# Minibinder design review: a Streptomyces GNAT family N-acetyltransferase

Target sequence: MTTLRALTPADASGIRRIYSGAAVTYLMRPEMTASEAEAYVARVIEWSRAAPVAQYVLGVDVAGDLVGVVKLGRRPAGHGRVSYVLREDVWGRGYATAAVERLAAYAFTAAALESLGAKHHPDNPASGRVLTKAGFTCLGADGGFVHYWLDRDGRRESSGQHREGPGVSPGRTRCPRGRSSR

Starting binder: MITPEELKKSNPKLYEDIKKMVDDAAEYYIMKDTKTKEKLFKKLYKKMKDMTPEEAKEYQENATDNPDAQ

Predicted complex (target, then binder):
């Protein structure tokens, strides 16, 4: 069972393992050193003490194993930015989708947010699949990233077709397709 | 791979954009190690070297807004 929990100083070695290997490929950092992981965990704990909390970083726990983090950053107008990082050796097990779904539920209830945004690097379509499975809608590519959105109500902005059809309502910039043809 | 000093001379605008991104990431992640910062600089240069100045600025803003976006 995938659960979310607060980090403690004892989690520094687990955090270092998460921010290692292929997991850092697209991030704004290379692999963490031990001292950097300790400092980052201390920073996360400081963020958790703000009134109100503006930046959440929660551990993704699977059977007592800290396999990743999910992040939620408050923005104006009841908006939140979502991201996640999983330790490379647990990829492909549905943990990212489960963790993002739980974070979204937390964001819309305890954090009282109205909407969530997320984005991924275009060369990482696996992140887009996670976001889509977690209920986000793709808004399109802009500024070197693919952007995603989730309203608390989950309402669609276009007419309510229940199945995909040709000529799905155009939005702003179209989402890049990773698949050939079509 | 171009060095930061060589980039500063040949393309000072790109150098400044990348340096600001590295400094912002270092504050967010508490990266104090010079070698860690140099690794990020090189990674960003490889990503950004073929961008127009406008593309580089937009990329910088989006990457800084959510450093863990993958």
């Amino acid at each position: 069972m995938t659960t979310l929990r607060a980090l403690t100083p004892a989690d520094a070695s687990g955090i270092r393992r998460i921010y290692s290997g292929a997991a850092v490929t697209y991030l704004m950092r290379p692999e963490m050193t031990a001292s950097e992981a300790e400092a980052y965990v201390a920073r996360v704990i400081e963020w958790s003490r703000a009134a109100p909390v503006a930046q959440y970083v929660l551990g993704v726990d699977v059977a007592g194993d800290l396999v990743g983090v999910v992040k939620l950053g408050r923005r104006p107008a009841g908006h939140g930015r979502v991201s996640y990082v999983l330790r490379e050796d647990v990829w492909g097990r549905g943990y990212a989708t489960a963790a993002v779904e739980r974070l979204a539920a937390y964001a819309f209830t305890a954090a009282a947010l109205e909407s969530l945004g997320a984005k991924h690097h275009p060369d990482n379509p696996a992140s887009g699949r996670v976001l889509t499975k977690a209920g986000f809608t793709c808004l399109g590519a802009d500024g070197g990233f693919v952007h995603y959105w989730l309203d608390r109500d989950g309402r669609r902005e276009s007419s309510g077709q229940h199945r995909e059809g040709p000529g799905v309502s155009p939005g702003r910039t179209r989402c890049p397709r990773g698949r050939s043809s079509r | 791979m171009i060095t930061p000093e060589e980039l500063k001379k040949s393309n000072p605008k790109l150098y400044e954009d990348i340096k600001k991104m590295v400094d912002d990431a270092a504050e967010y992640y508490i990266m104090k190690d010079t070698k860690t910062k140099e690794k990020l600089f090189k990674k960003l240069y490889k990503k950004m070297k073929d961008m127009t100045p406008e593309e580089a600025k937009e990329y910088q803003e989006n990457a800084t807004d959510n450093p863990d976006a993958q």

All structures and outcomes here are computed predictions, and none has been tested in the laboratory.

## The C-terminal tail and helix 3

Round 1 is D65E/N66D/Q70N, which the model says likely has no effect on binding. Binder Glu65 keeps the salt bridges to target Arg75, Arg81 and Lys119, and Asp66 settles against Arg81. At the binder's tip, Asn70 preserves the glutamine's hydrogen bonds and adds one to target Ser127. The extra contacts bring no clear gain, so the starting design remains the current lead.

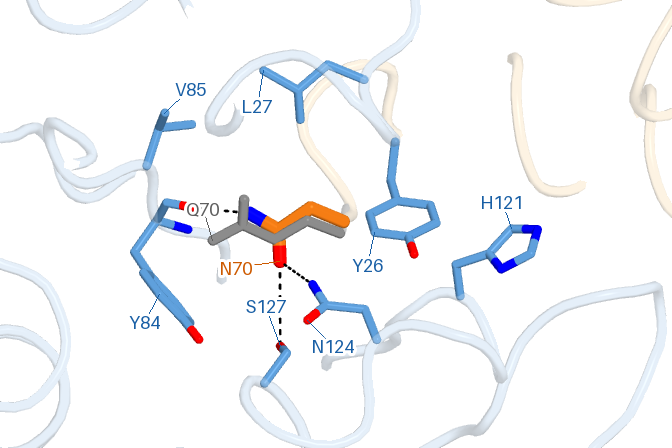
Q70N near target Tyr84, His121, Asn124 and Ser127, with the old side chain gray, the new one orange and target residues blue. In every panel, a dashed line is a polar contact in that particular model; the description keeps to bonds found in a majority of the models.

In round 2, K43T/D68I/Q70Y gives a predicted affinity that is severely compromised, and the model cannot place the binder reliably. In the lead, Lys43 of helix 3 hydrogen-bonds to the target backbone at Val24, Thr25 and Leu27, while the tail's Asp68 pairs with target Lys71 and Gln70 bonds to Tyr84. Threonine is probably too short, isoleucine has no charge and tyrosine may be too bulky, but the effects cannot be separated.

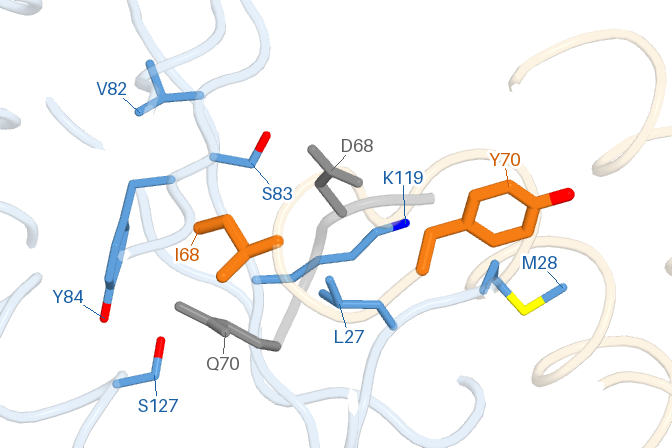
Q70Y and D68I laid onto the earlier pose, near target Leu27, Tyr84 and Lys119.

Round 3, K43F/N62M/P67W, is predicted to impair binding heavily, again leaving no trustworthy pose. Phenylalanine cannot donate the hydrogen bonds of binder Lys43, and methionine gives up Asn62's side-chain bond to target Lys119. Tryptophan adds bulk where binder Pro67 sits against target Met28. Any of these could be responsible.

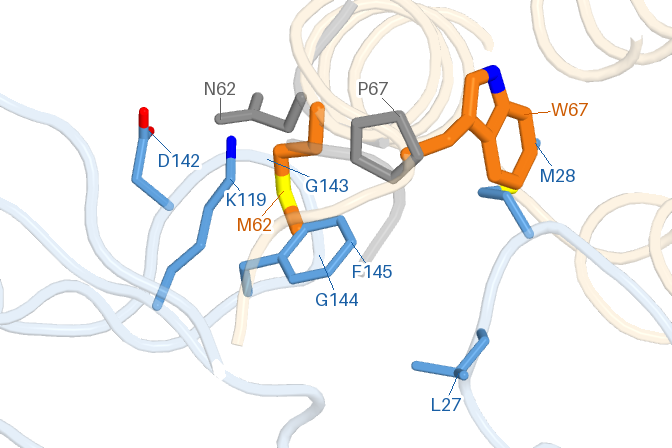
N62M and P67W laid onto the earlier pose, near target Met28, Lys119 and Phe145.

Carrying M31L/T36E/D65E, the round 4 binder is expected to attach far less firmly. Binder Leu31 touches target Pro30 where methionine met Arg29, and Glu65 loses its salt bridge to Arg81. Binder Thr36 had hydrogen-bonded to target Glu36; a glutamate loses that bond and puts like charges near each other. That is a plausible cause, though it is not isolated.

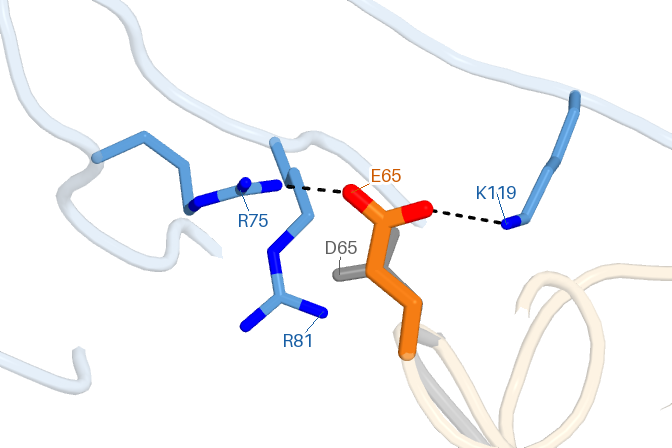
D65E beside target Arg75, Arg81 and Lys119.

With T36N alone, the round 5 binder is greatly improved in predicted binding relative to the current lead. Asparagine keeps the contact with target Pro30 and the bond to Glu36, and adds a bond to the backbone of Glu31. In the adjoining binder loop, Met31 now meets target Pro30, the Lys32 backbone bonds to Glu36, and Asp33 rests against Thr33. A neutral amide that bridges a side chain and the backbone seems to seat this whole corner. T36N is carried forward.

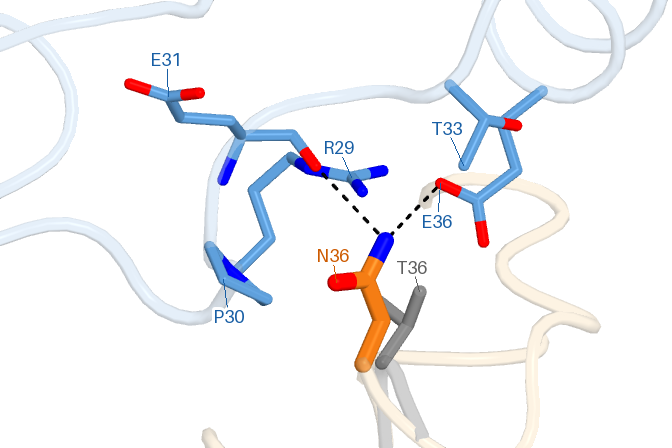
T36N among target Pro30, Glu31, Thr33 and Glu36.

For round 6, there is reason to expect that K47R/D65E/N66D makes binding stronger. Binder Lys47 had bonded to target His121, whereas arginine reaches the backbone of Thr25 and Tyr26. Binder Glu65 keeps its basic partners, and Asp66 gains a hydrogen bond to target Ser83. The acidic pair brought no gain alongside Q70N in round 1, which hints at the arginine without proving its role. All three swaps enter the lead.

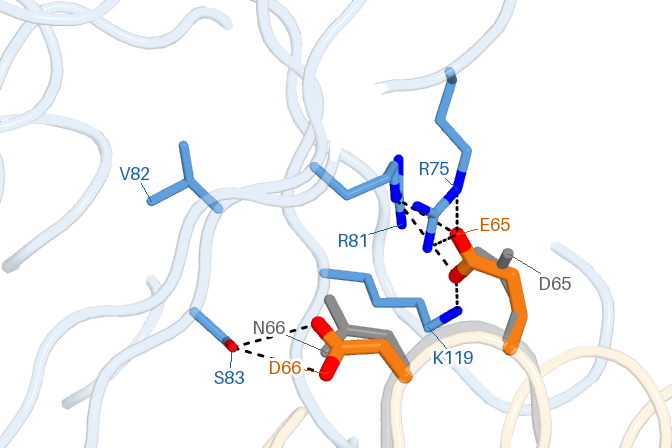
D65E and N66D near target Arg75, Arg81, Ser83 and Lys119.

## The loop after helix 2, and helix 4

Round 7 tests K32P, which likely diminishes binding according to the model. Binder Lys32 had bonded to target Glu36 through its backbone, and proline has no backbone NH to donate. The neighbouring Asp33 also loses its hold on target Thr33 and Glu36, suggesting that the ring disturbs the loop's shape. The lead keeps lysine.

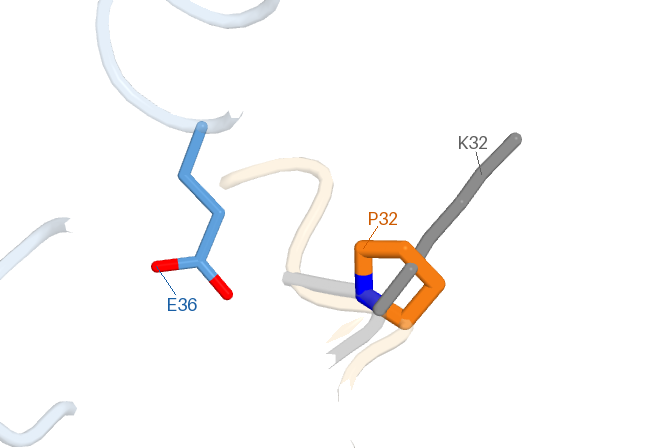
K32P beside target Glu36.

Introduced in round 8, E58K leaves the predicted affinity about the same. The helix 4 glutamate only grazed target Gly143, while lysine forms a salt bridge with Asp142. An ion pair at the edge of an interface may earn little because water competes for both charges. The swap is not adopted here.

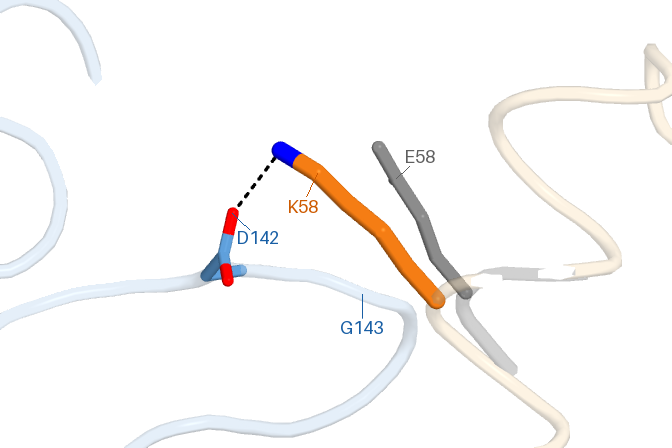
E58K near target Asp142 and Gly143.

## Helix 2 and the tail

Round 9 brings A25L/D66L/D68N, predicted to weaken binding sharply. Binder Leu66 loses the bond to target Ser83, and Asn68 leaves Tyr19 and Lys71 for Ser83 and Tyr84. In helix 2, Leu25 still touches target Met28, but binder Met21 and Tyr29 no longer do. Both the tail's charges and the hydrophobic contacts are disturbed, so no single swap can be blamed.

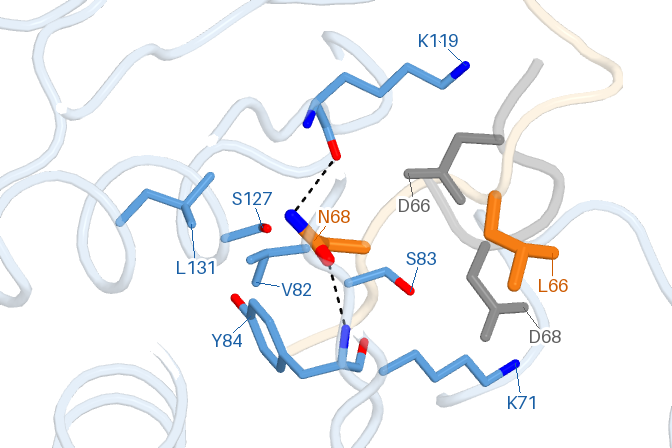
D68N and D66L near target Lys71, Ser83 and Tyr84, with the old binder laid onto the new pose.

With L40I/D68S/A69G in round 10, the binder should hold the target much less firmly in the model. Binder Ile40 retains the leucine's contact with target Met28, but Tyr29 loses its own. Ser68 gives up the aspartate's links to target Tyr19 and Lys71, and Gly69 leaves Lys119 and Phe145. The shifted tail makes new backbone bonds, including to target Asn124 and Ser127, which apparently do not compensate.

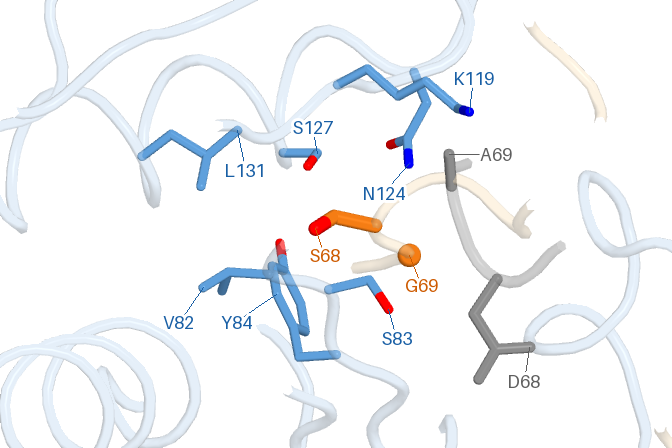
D68S and A69G near target Tyr84, Lys119 and Asn124, with the old binder laid onto the new pose.

Carrying I30V/M31Q/D68S, the round 11 binder is strongly impaired in predicted binding against the current lead. Binder Val30 keeps the isoleucine's contacts with target Ala39 and Arg43, while Gln31 loses Arg29. Ser68 again moves toward target Tyr84, and binder Met21, Ala25 and Tyr29 all lose target Met28. The recurring shift suggests that Asp68 helps set the pose, although it has not been changed alone.

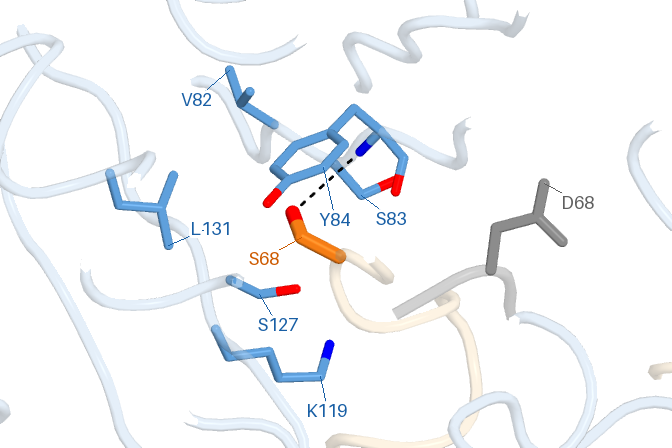
D68S near target Ser83, Tyr84 and Lys119, with the old binder laid onto the new pose.

In round 12, E27N is expected to make binding neither stronger nor weaker. The helix 2 residue loses its salt bridge to target Arg43 but keeps its backbone hydrogen bond to that residue. The charge therefore seems dispensable, and the lead stays as it is.

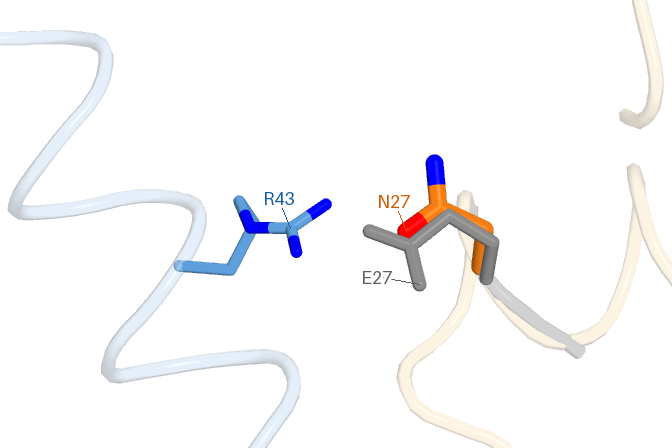
E27N beside target Arg43.

From what the model says, round 13's K32R/A63V/A69F likely reduces binding. Binder Arg32 keeps the backbone bond to target Glu36, Val63 still meets Met28 and Phe145, and Phe69 adds a contact with Met28. Elsewhere, binder Tyr28 loses its bond to target Lys71, and Asn62 its bond to Gly143. Larger side chains at the two alanine sites may nudge the binder out of place.

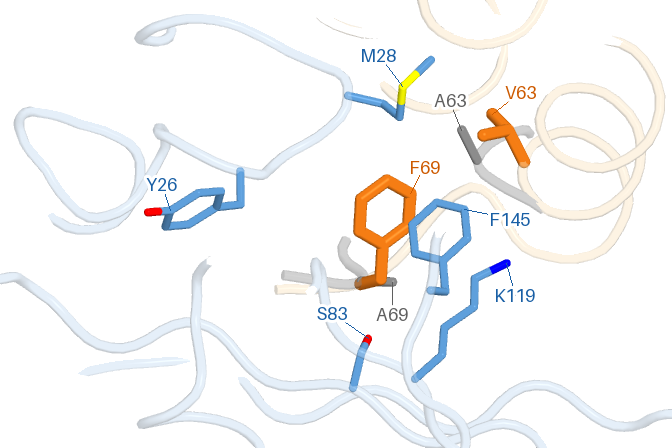
A69F and A63V near target Met28, Lys119 and Phe145.

Introduced alone in round 14, A25L gives a far poorer predicted affinity and no dependable placement. Binder Ala25 lies directly against target Met28, which Met21, Tyr29, Leu40 and Leu44 also surround. There is probably no room for leucine, and this swap could by itself account for round 9.

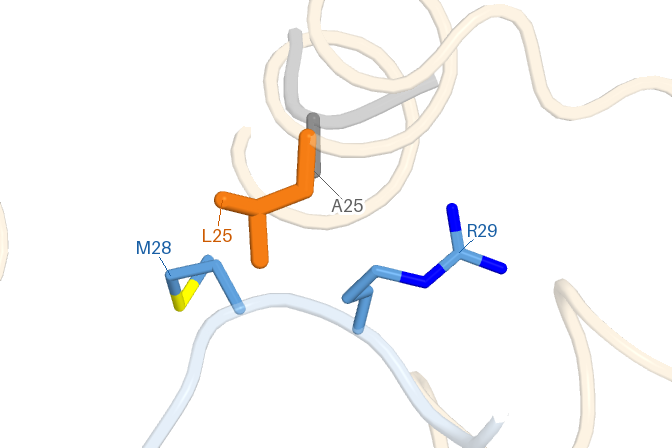
A25L laid onto the earlier pose, near target Met28 and Arg29.

## Helix 3 and the flanking loops

Round 15, N36H/K39M/R47K, is computed to impair binding markedly. Binder His36 still bonds to target Glu36 but misses the Glu31 backbone, and Asp33 loses its contacts too. Met39 touches target Pro30 as lysine did, while Lys47 loses the arginine's bonds to Thr25 and Tyr26. Contacts gained in rounds 5 and 6 disappear together, and their shares of the loss are unknown.

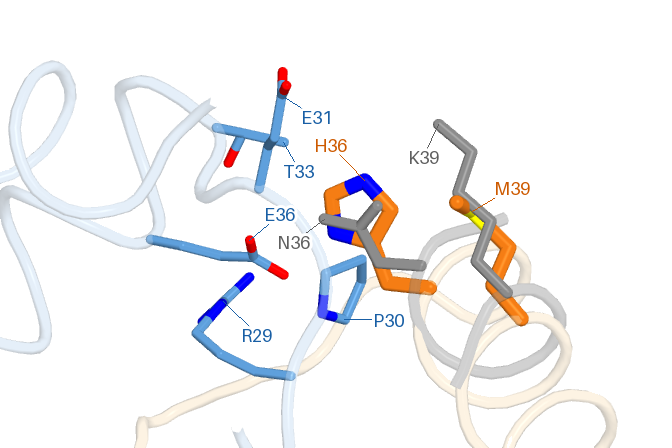
N36H and K39M near target Pro30, Glu31 and Glu36.

Carrying K43R/D66N/Q70V in round 16, the binder is predicted to attach less firmly. Binder Arg43 keeps most of the lysine's backbone partners but loses target Thr25. Asn66 drops the bond to target Ser83, and Val70 trades bonds to Tyr84, His121 and Asn124 for a nonpolar contact with Leu27. Each swap removes hydrogen bonding, so each may contribute.

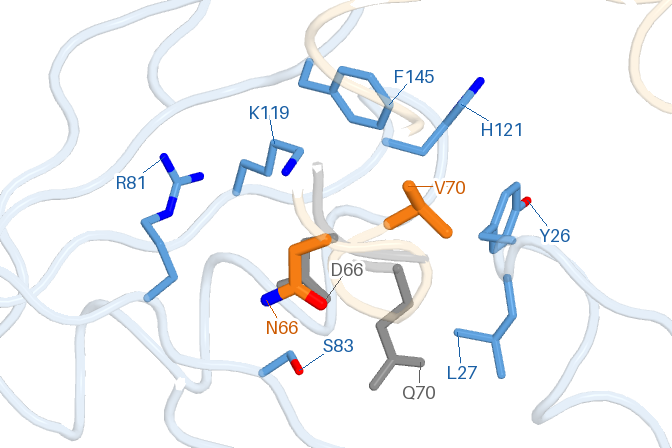
Q70V and D66N near target Leu27, Ser83 and His121.

With D17I/I30V/E58K, the round 17 binder is improved in modelled binding over the current lead. Binder position 17 has no lasting target contact before or after, Val30 keeps target Ala39 and Arg43, and Lys58 only brushes Asp142 and Gly143. Binder Tyr59 gains a bond to target His121 and Asn62 one to Asp142, while Arg47 loses Tyr26. E58K alone was neutral, and the swapped residues' own contacts do not explain the gain. All three are carried forward.

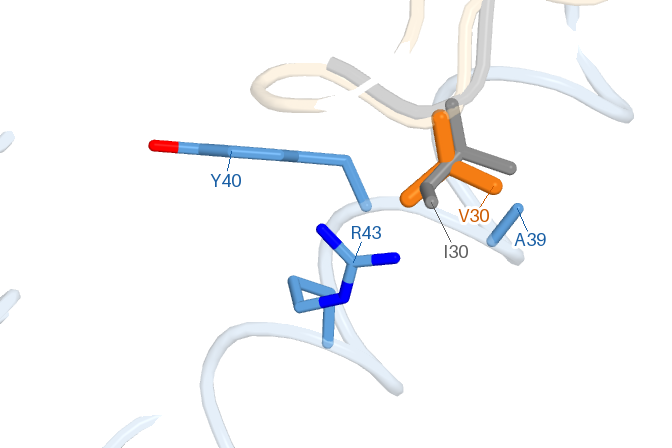
I30V beside target Ala39, Tyr40 and Arg43.

In round 18, there is reason to expect that K32D/D66N/D68V makes binding weaker. Binder position 32 has little contact either way, although aspartate brings a like charge near target Glu36. Asn66 loses target Ser83, and Val68 abandons Tyr19 and Val85 for the region around Tyr84 and Lys119. Binder Tyr59 also loses target His121. The tail has probably slipped again, and the lead is unchanged.

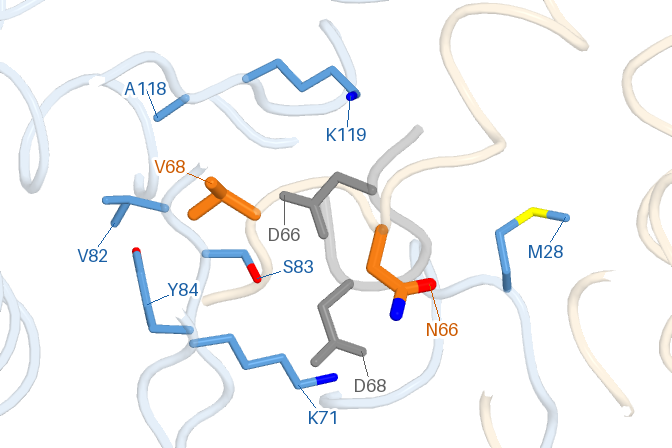
D68V and D66N near target Ser83, Tyr84 and Lys119, with the old binder laid onto the new pose.

## What the target wants from a binder

The best design overall comes from round 17 and carries D17I/I30V/T36N/K47R/E58K/D65E/N66D. It is predicted to bind far better than the start, with a confidently modelled interface.

Final binder: MITPEELKKSNPKLYEIIKKMVDDAAEYYVMKDTKNKEKLFKKLYKRMKDMTPEEAKKYQENATEDPDAQ

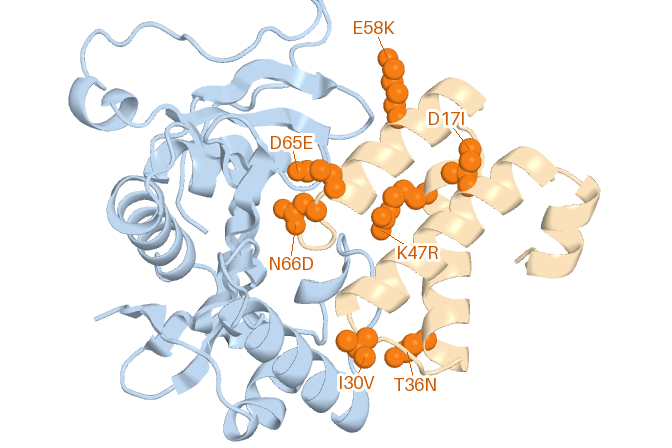
The final complex, with the target pale blue, the binder pale orange and side chains that differ from the start as orange spheres.

The predictions favor a close hydrophobic fit around target Met28, supplied by binder Met21, Ala25, Tyr29, Leu40, Leu44, Ala63 and Pro67. Position 25 should stay small, and possibly 63 and 69 as well. The clearest single gain is Asn36, a neutral amide linking target Glu36 and the Glu31 backbone. Lys43 and Arg47 provide long hydrogen-bond donors for the target backbone around Thr25.

Toward the C-terminus, the models favor an acid at 65 facing target Arg75, Arg81 and Lys119, Asp66 at Ser83, Asp68 at Tyr19, and an amide at 70 near Tyr84. Every variant that replaces Lys43 or Asp68 fares worse, though always alongside other swaps.

The predictions argue against bulk at binder position 25, proline at 32 and, less certainly, an acid at 36 or nonpolar replacements for the tail's polar residues. Salt bridges from positions 27 and 58 make little predicted difference on their own.